# Substitutions in a minibinder against a DjlA domain protein

The target is a bacterial co-chaperone DjlA N-terminal domain-containing protein.

Target sequence: MIGWLEALKNRLEQERVVRLVANDAALTAELLLLFRVILADGEVEERELEAFRRVCRESFGIEPDAMDGVYRYLQDFAYETSASQATSVFADLPIERRQTLLDHMIEIAGADRDIDPREEKFVKRVADMLDFEIKSNEAG

Starting binder sequence: MSLRERAIIELLAHLIFATDEEAEEAFDAYDEVRDAPEDVLEEAYEHLMKVLDEVYERYRERRRQ

Computed backbone of the complex, before any changes:
């Protein structure tokens, strides 16, 4: 196959997957936060990236060859979005998706042998916040 | 939608802009909303939003450089 045809095919597949993500606000919100965990300390750990790719494939049906497009989309979203647009995306995140998000954050953070204390603290604060919401609803 | 639920949504959305230190500040302000009695809940929420607005503005400044 001619190299430029292969590159075009890969680009078209990435664009298709990005459209699927962009049309799902809850998925976009989840991926943005998971990506934030990976980028938190400025160094990207390979085991965290592998865990992120695994979550994308197994939970969201995003194949590895589309991941470059997804990374670019998430970076562009964070760079270009307003605070109100971000809030709008997260407002569509239903409560059961918030629990799944936490499970995925723990899986990605736990992929490293030497967990950064700041990353661990971040994930713990998110977990406590989501547990409080659920427990408050049940306590009623 | 309650102010406590709005606080969770606003916090989650702003975490994507926050440094680790700013995230700690934001979570501390959220704790004040979570723990606020109803008669001061609106005040606590306004404080949280001030903290989150600063997080976003600092992010915008970093992104320009």
């Amino acid at each position: 196959m001619i190299g430029w045809l292969e590159a075009l095919k890969n680009r078209l597949e990435q664009e298709r997957v990005v459209r699927l993500v962009a049309n799902d606000a809850a998925l976009t919100a989840e991926l943005l936060l998971l990506f934030r965990v990976i980028l938190a300390d400025g160094e990207v750990e390979e085991r965290e990236l592998e865990a992120f790719r695994r979550v994308c494939r197994e939970s969201f049906g995003i194949e590895p060859d589309a991941m470059d497009g997804v990374y670019r989309y998430l970076q562009d979203f964070a760079y270009e979005t307003s605070a109100s647009q971000a809030t709008s995306v997260f407002a569509d995140l239903p409560i059961e998706r918030r629990q799944t998000l936490l499970d995925h954050m723990i899986e990605i953070a736990g992929a490293d042998r030497d967990i950064d204390p700041r990353e661990e603290k971040f994930v713990k604060r998110v977990a406590d916040m989501l547990d409080f919401e659920i427990k408050s609803n049940e306590a009623g | 939608m309650s102010l406590r639920e709005r606080a969770i949504i606003e916090l989650l959305a702003h975490l994507i802009f926050a440094t680790d230190e700013e995230a700690e500040e934001a979570f501390d302000a959220y704790d004040e909303v979570r723990d606020a009695p109803e008669d001061v809940l609106e005040e606590a929420y306004e404080h949280l939003m001030k903290v989150l607005d600063e997080v976003y503005e600092r992010y915008r400044e970093r992104r320009r450089q």

None of these binders has been made or tested, so every structure and binding effect is a computed prediction.

## 1. I9T and Y56F

Binder I9, in helix 1, lies against target F90 and A91, while Y56, in helix 3, rests on target S82 and A83. In the double mutant, predicted binding is preserved, and the parent sequence stays as it is. Both new residues keep those partners, suggesting that neither the full bulk of isoleucine nor the tyrosine hydroxyl is essential. A salt bridge from binder E5 to target R98 disappears at no evident cost.

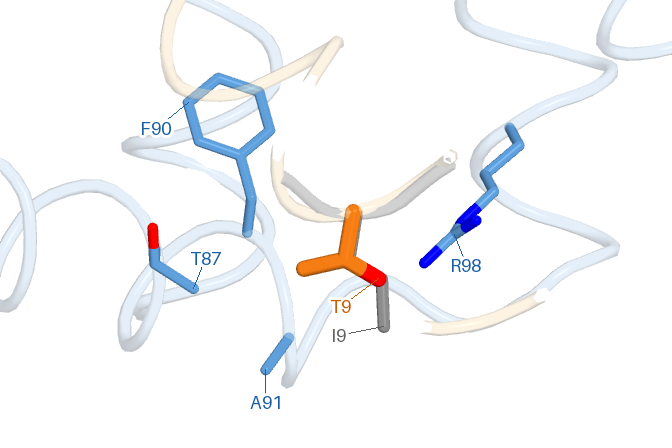
I9T beside target F90 and A91, with the old side chain gray, the new one orange and target residues blue. Each close-up shows one of several predicted models, with close polar atoms joined by dashes; some don't hold up in repeat predictions, and the text doesn't count them.

## 2. D20S

Binder D20, in helix 2, forms salt bridges with target R36 and R118. I'd call D20S neutral for predicted binding, and it is not kept. Serine still touches R118 and gains hydrogen bonds to target D41, which may make up for the lost charge pairs.

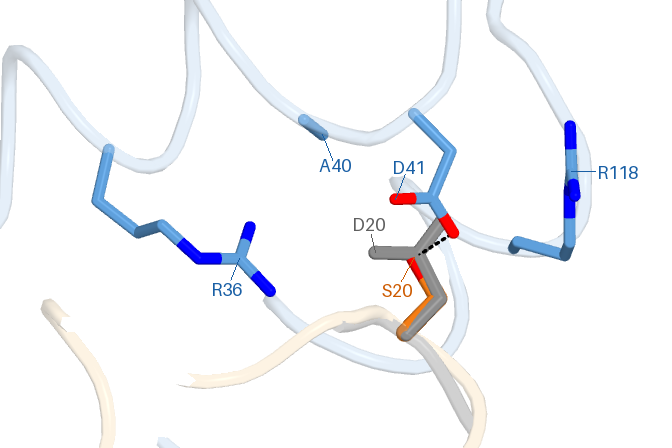
D20S with target R36, D41 and R118.

## 3. I16F and A18W

Binder I16, in helix 1, nestles among target L32, L33 and F90, and A18, in the following loop, makes a backbone hydrogen bond to target R36. This pair is predicted to fall far below the parent sequence.

W18 keeps the backbone bond, but F16 trades F90 for R36, and binder F17 loses target T81 and A86. The rigid ring may fit poorly where the branched isoleucine sat, though I can't separate its effect from the tryptophan's.

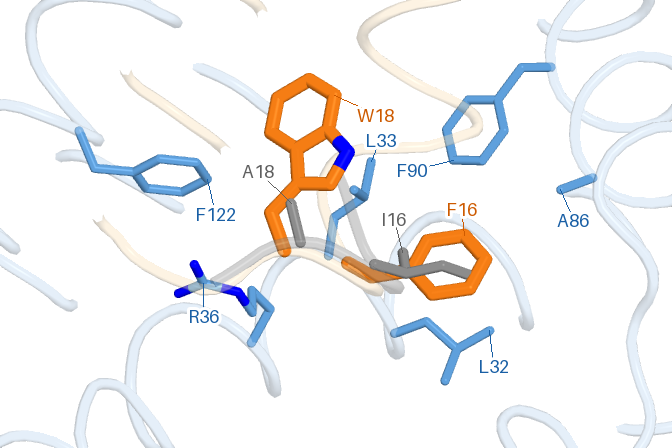
I16F and A18W with target L32, L33, R36 and F90.

## 4. R63L

Binder R63, in helix 3, leans on target Y79 and hydrogen-bonds to its backbone. Modelled binding is about the same in the mutant, which is not adopted. Leucine still touches Y79, and binder R60 now bonds to that backbone, perhaps standing in for R63.

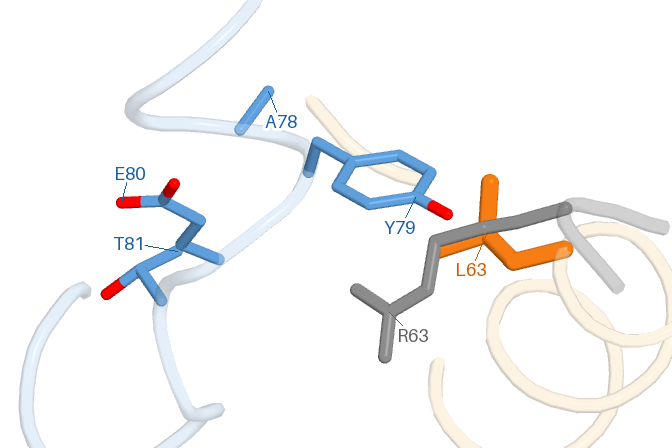
R63L near target A78, Y79 and E80.

## 5. I16M and Y56L

These substitutions alter binder I16, against target L32, L33 and F90, and binder Y56, against target S82 and A83. I'd call the pair a heavy loser for predicted binding.

M16 keeps L32 and reaches target A78 but lets go of L33 and F90, while L56 holds only A83. Poorer packing at either site could be responsible.

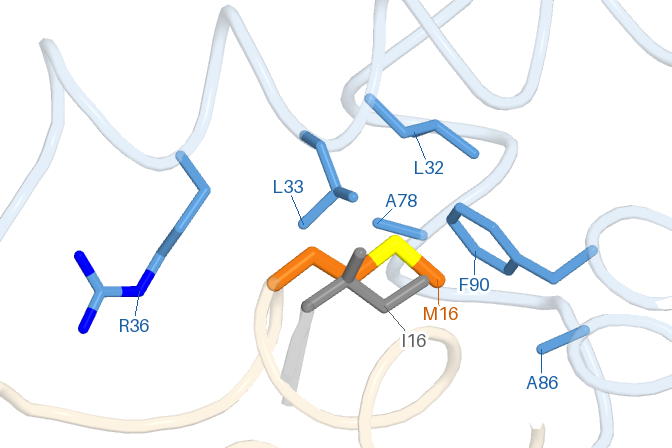
I16M among target L32, L33, A78 and F90.

## 6. I9L

Binder I9, which touches target F90 and A91, becomes its isomer leucine. The variant is predicted to match the parent sequence, so I9 stays. Leucine keeps both partners and adds target T87, while the binder's E5 salt bridge again drops out. With threonine also accepted, this position seems forgiving about shape.

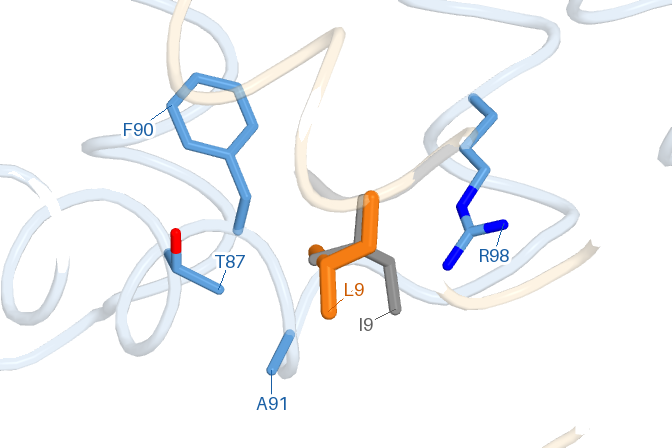
I9L beside target T87, F90 and A91.

## 7. I16K

Lysine replaces binder I16 in the hydrophobic patch of target L32, L33 and F90. Predicted binding is sharply diminished in this mutant. The binder cannot be placed reliably, so there are no new contacts to read. The likely cost is stripping water from a charged amine among side chains that cannot compensate it.

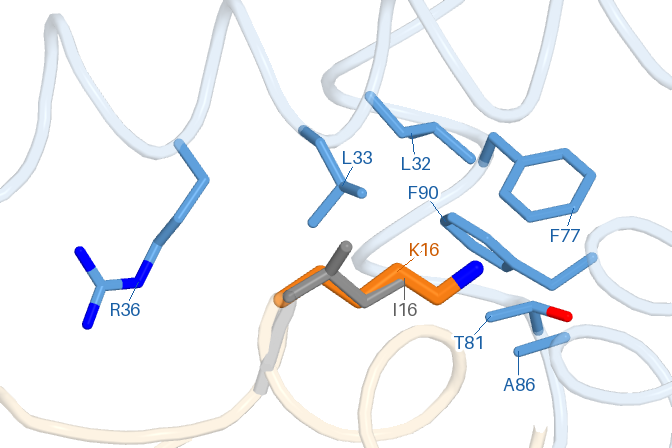
I16K laid onto the parent's pose, with target L32, L33 and F90.

## 8. E24D and Y30F

In binder helix 2, E24 forms a salt bridge with target K121, and Y30 lies on target M129. I'd call this pair a winner for predicted binding, and it becomes the parent sequence.

The shorter D24 keeps the salt bridge, and F30 touches target F132 as well as M129, although binder E5 loses its bridge to target R98. Removing the hydroxyl may suit that nonpolar surface, but neither substitution is tried alone, so the gain belongs to the pair.

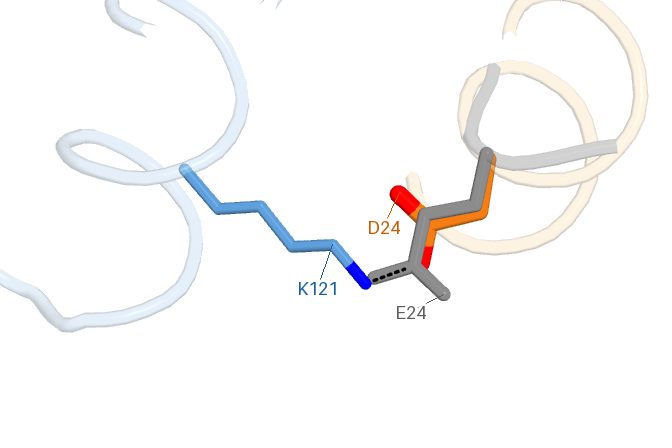
E24D beside target K121.

## 9. Y59W

Binder Y59, in helix 3, touches target A78 and hydrogen-bonds to the backbone of A78 and Y79. The substitution comes out level with the parent sequence in the prediction and is not kept. Tryptophan loses the hydrogen bonds but lies against both residues, so its broader ring may repay the loss.

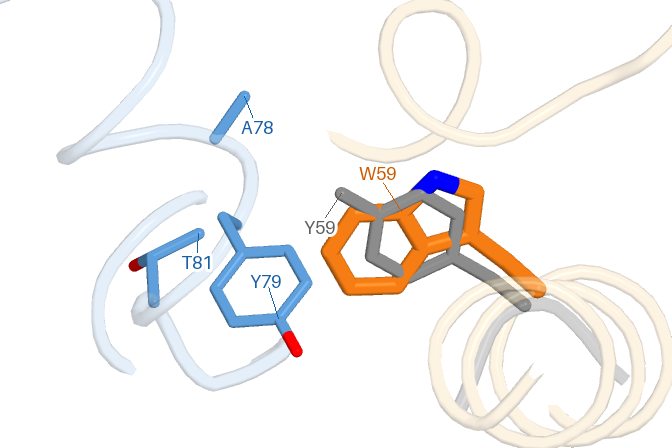
Y59W with target A78, Y79 and T81.

## 10. L11V

Binder L11, in helix 1, contacts target M129. Predicted binding is enhanced in the mutant, and V11 joins D24 and F30 in the parent sequence. Valine touches the same methionine, so the contacts don't explain the gain. A shorter side chain may simply sit more comfortably there.

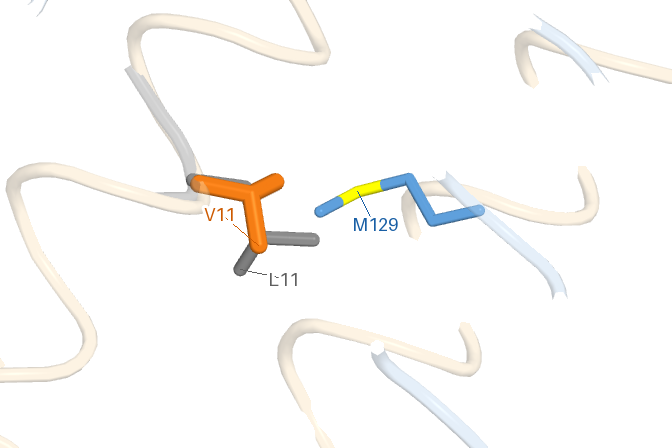
L11V beside target M129.

## 11. D20R and Y59M

Binder D20 pairs with target R36 and R118, while binder Y59 bonds to the target backbone at A78 and Y79. I'd call this combination a loser for predicted binding.

R20 loses both salt bridges and rests on target A40, and M59 only grazes A78. Since serine is tolerated at position 20, the missing bridges alone are an unlikely cause. A positive charge near the target's arginines, the loss of the ring at 59, or both could be to blame.

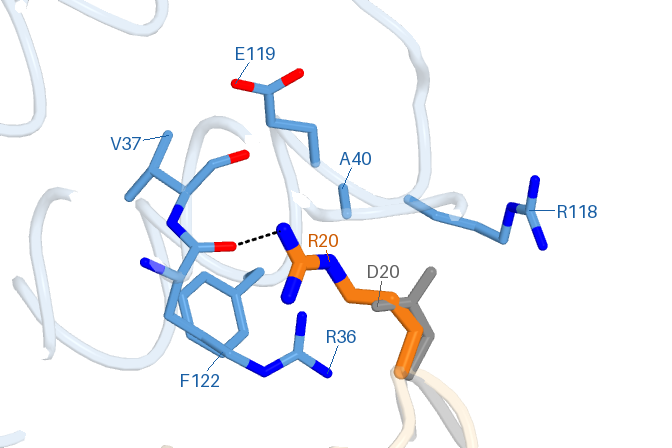
D20R with target R36, A40 and R118.

## 12. L15M and I16W

Binder L15, in helix 1, touches target L33 and F122 and makes a backbone hydrogen bond to R36. Its neighbor I16 meets target L32, L33 and F90. Together the substitutions are predicted to underperform the parent sequence.

M15 loses L33. W16 spreads across target L32, F35, R36, L39 and A78 but gives up L33 and F90. The wider reach apparently does not replace the original packing, though either change could carry the penalty.

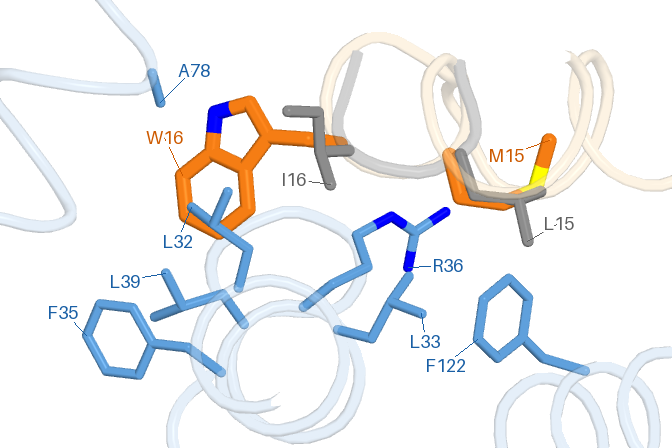
L15M and I16W with target L32, L33, R36 and F122.

## 13. Y56L

Binder Y56, resting on target S82 and A83, now changes alone. The mutant's computed binding is diminished. Leucine keeps A83 but loses S82, whereas phenylalanine holds both in variant 1. I infer that a flat ring covers this stretch better than a branched chain.

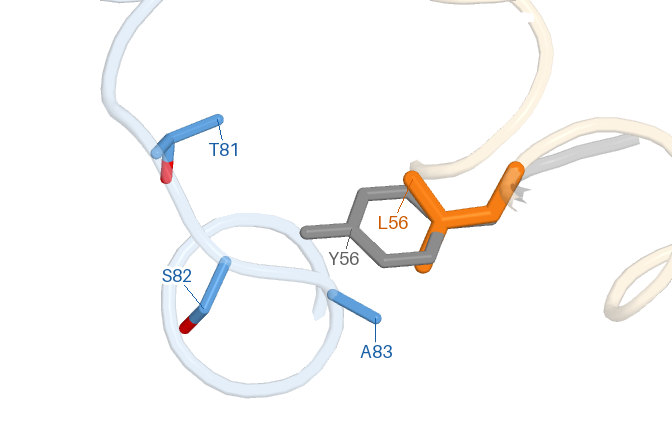
Y56L beside target T81, S82 and A83.

## 14. E10Y and L12R

In binder helix 1, E10 hydrogen-bonds to target T87, and L12 sits among target L33, F90 and M129. I'd expect this pair to be a loser for binding by a wide margin.

Y10 touches T87 without the hydrogen bond. R12 gains a salt bridge to target E133 but loses M129 and approaches the like charge of target R98, and binder I9 slips off F90. I suspect the charge in a hydrophobic site, although E10Y may contribute.

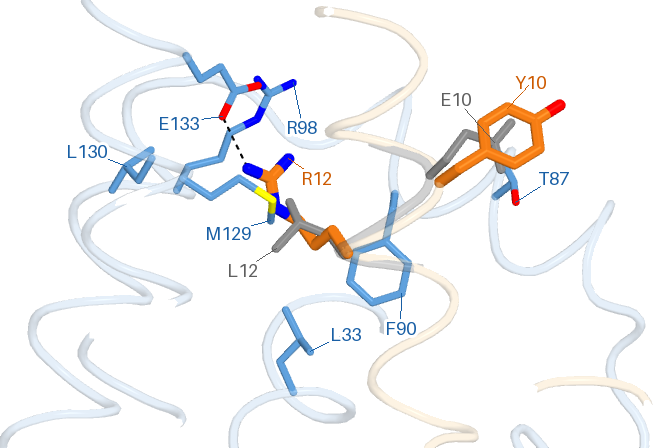
E10Y and L12R with target T87, F90, R98, M129 and E133.

## 15. D24F

Binder D24 lies against target K121 and forms a salt bridge with it. Phenylalanine is predicted to match the parent sequence, which keeps D24. The ring contacts target R118, K121, F122 and R125, so packing against F122 and those long side chains plausibly offsets the lost charge pair.

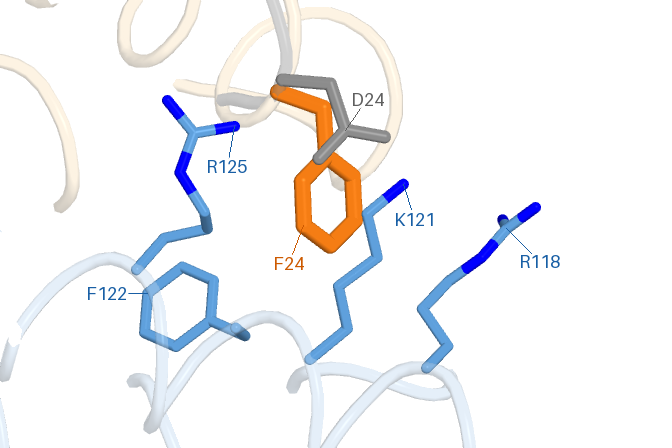
D24F among target R118, K121, F122 and R125.

## 16. L15F and R34W

Binder L15 sits against target L33 and F122, and R34, in helix 2, touches target F132. In this mutant, predicted binding is greatly diminished. No dependable arrangement of the complex emerges, so contacts offer no explanation. Crowding by a ring at position 15 is plausible, but I can't rule out R34W.

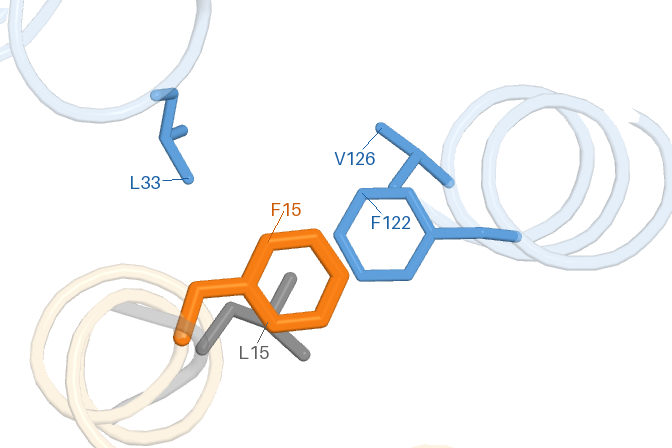
L15F laid onto the parent's pose, with target L33, F122 and V126.

## 17. A23L

Binder A23, in helix 2, presents its methyl group to target F122. Set against the parent sequence, A23L is predicted to do far worse.

Leucine still touches F122, but binder F27 loses that contact, binder D24 no longer packs against target K121, and binder I16 leaves target F90. The larger side chain probably acts as a wedge, loosening both helices from the target.

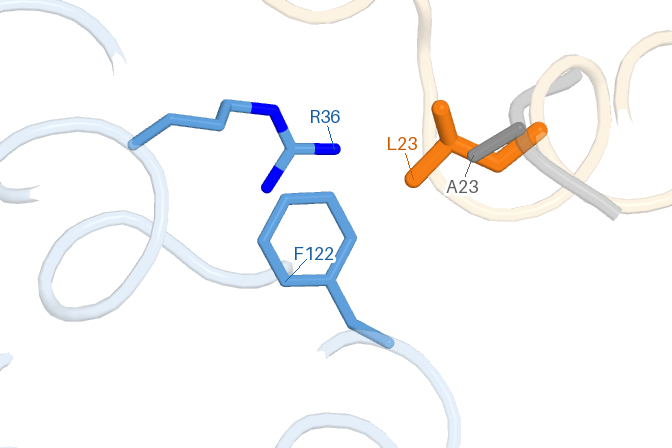
A23L with target R36 and F122.

## The best design and what the target favors

The best design is variant 10, carrying L11V, E24D and Y30F. It is predicted to bind far better than the starting sequence, with a confidently modelled interface.

Final binder sequence: MSLRERAIIEVLAHLIFATDEEADEAFDAFDEVRDAPEDVLEEAYEHLMKVLDEVYERYRERRRQ

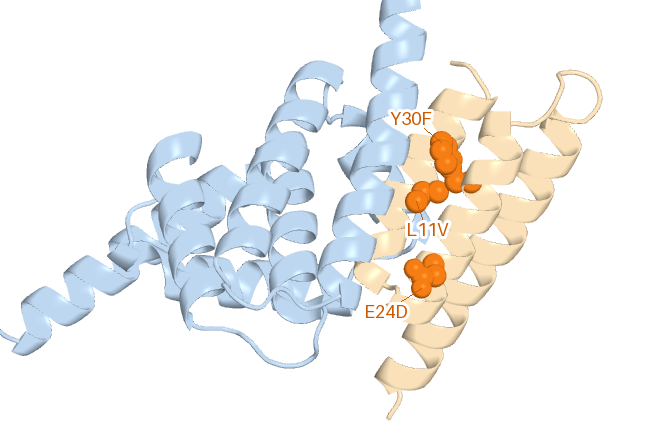
The final complex, with the target pale blue, the binder pale orange, and the side chains from L11V, E24D and Y30F as orange spheres.

The predictions favor aliphatic side chains at binder L12, L15 and I16, covering the hydrophobic surface of target L32, L33, F90, F122 and M129. Every variant that alters I16 fares worse, although only lysine is tried alone. They also favor a small alanine at position 23, where it shares target F122 with binder F27. Against target M129, the preferred residues are valine at 11 and, as part of the pair with D24, phenylalanine at 30. Position 56 does best with an aromatic ring.

The binder's aspartates at 20, 24, 28 and 31 complement target R36, R118, K121 and R125, though serine at 20 or phenylalanine at 24 does about as well. Positions 9 and 63 also allow some latitude, and 59 accepts tryptophan. The predictions argue against positive charge at 16 and added bulk at 23 and, less certainly because the changes come in pairs, against arginine at 12 or 20 and a ring at 15 or 16.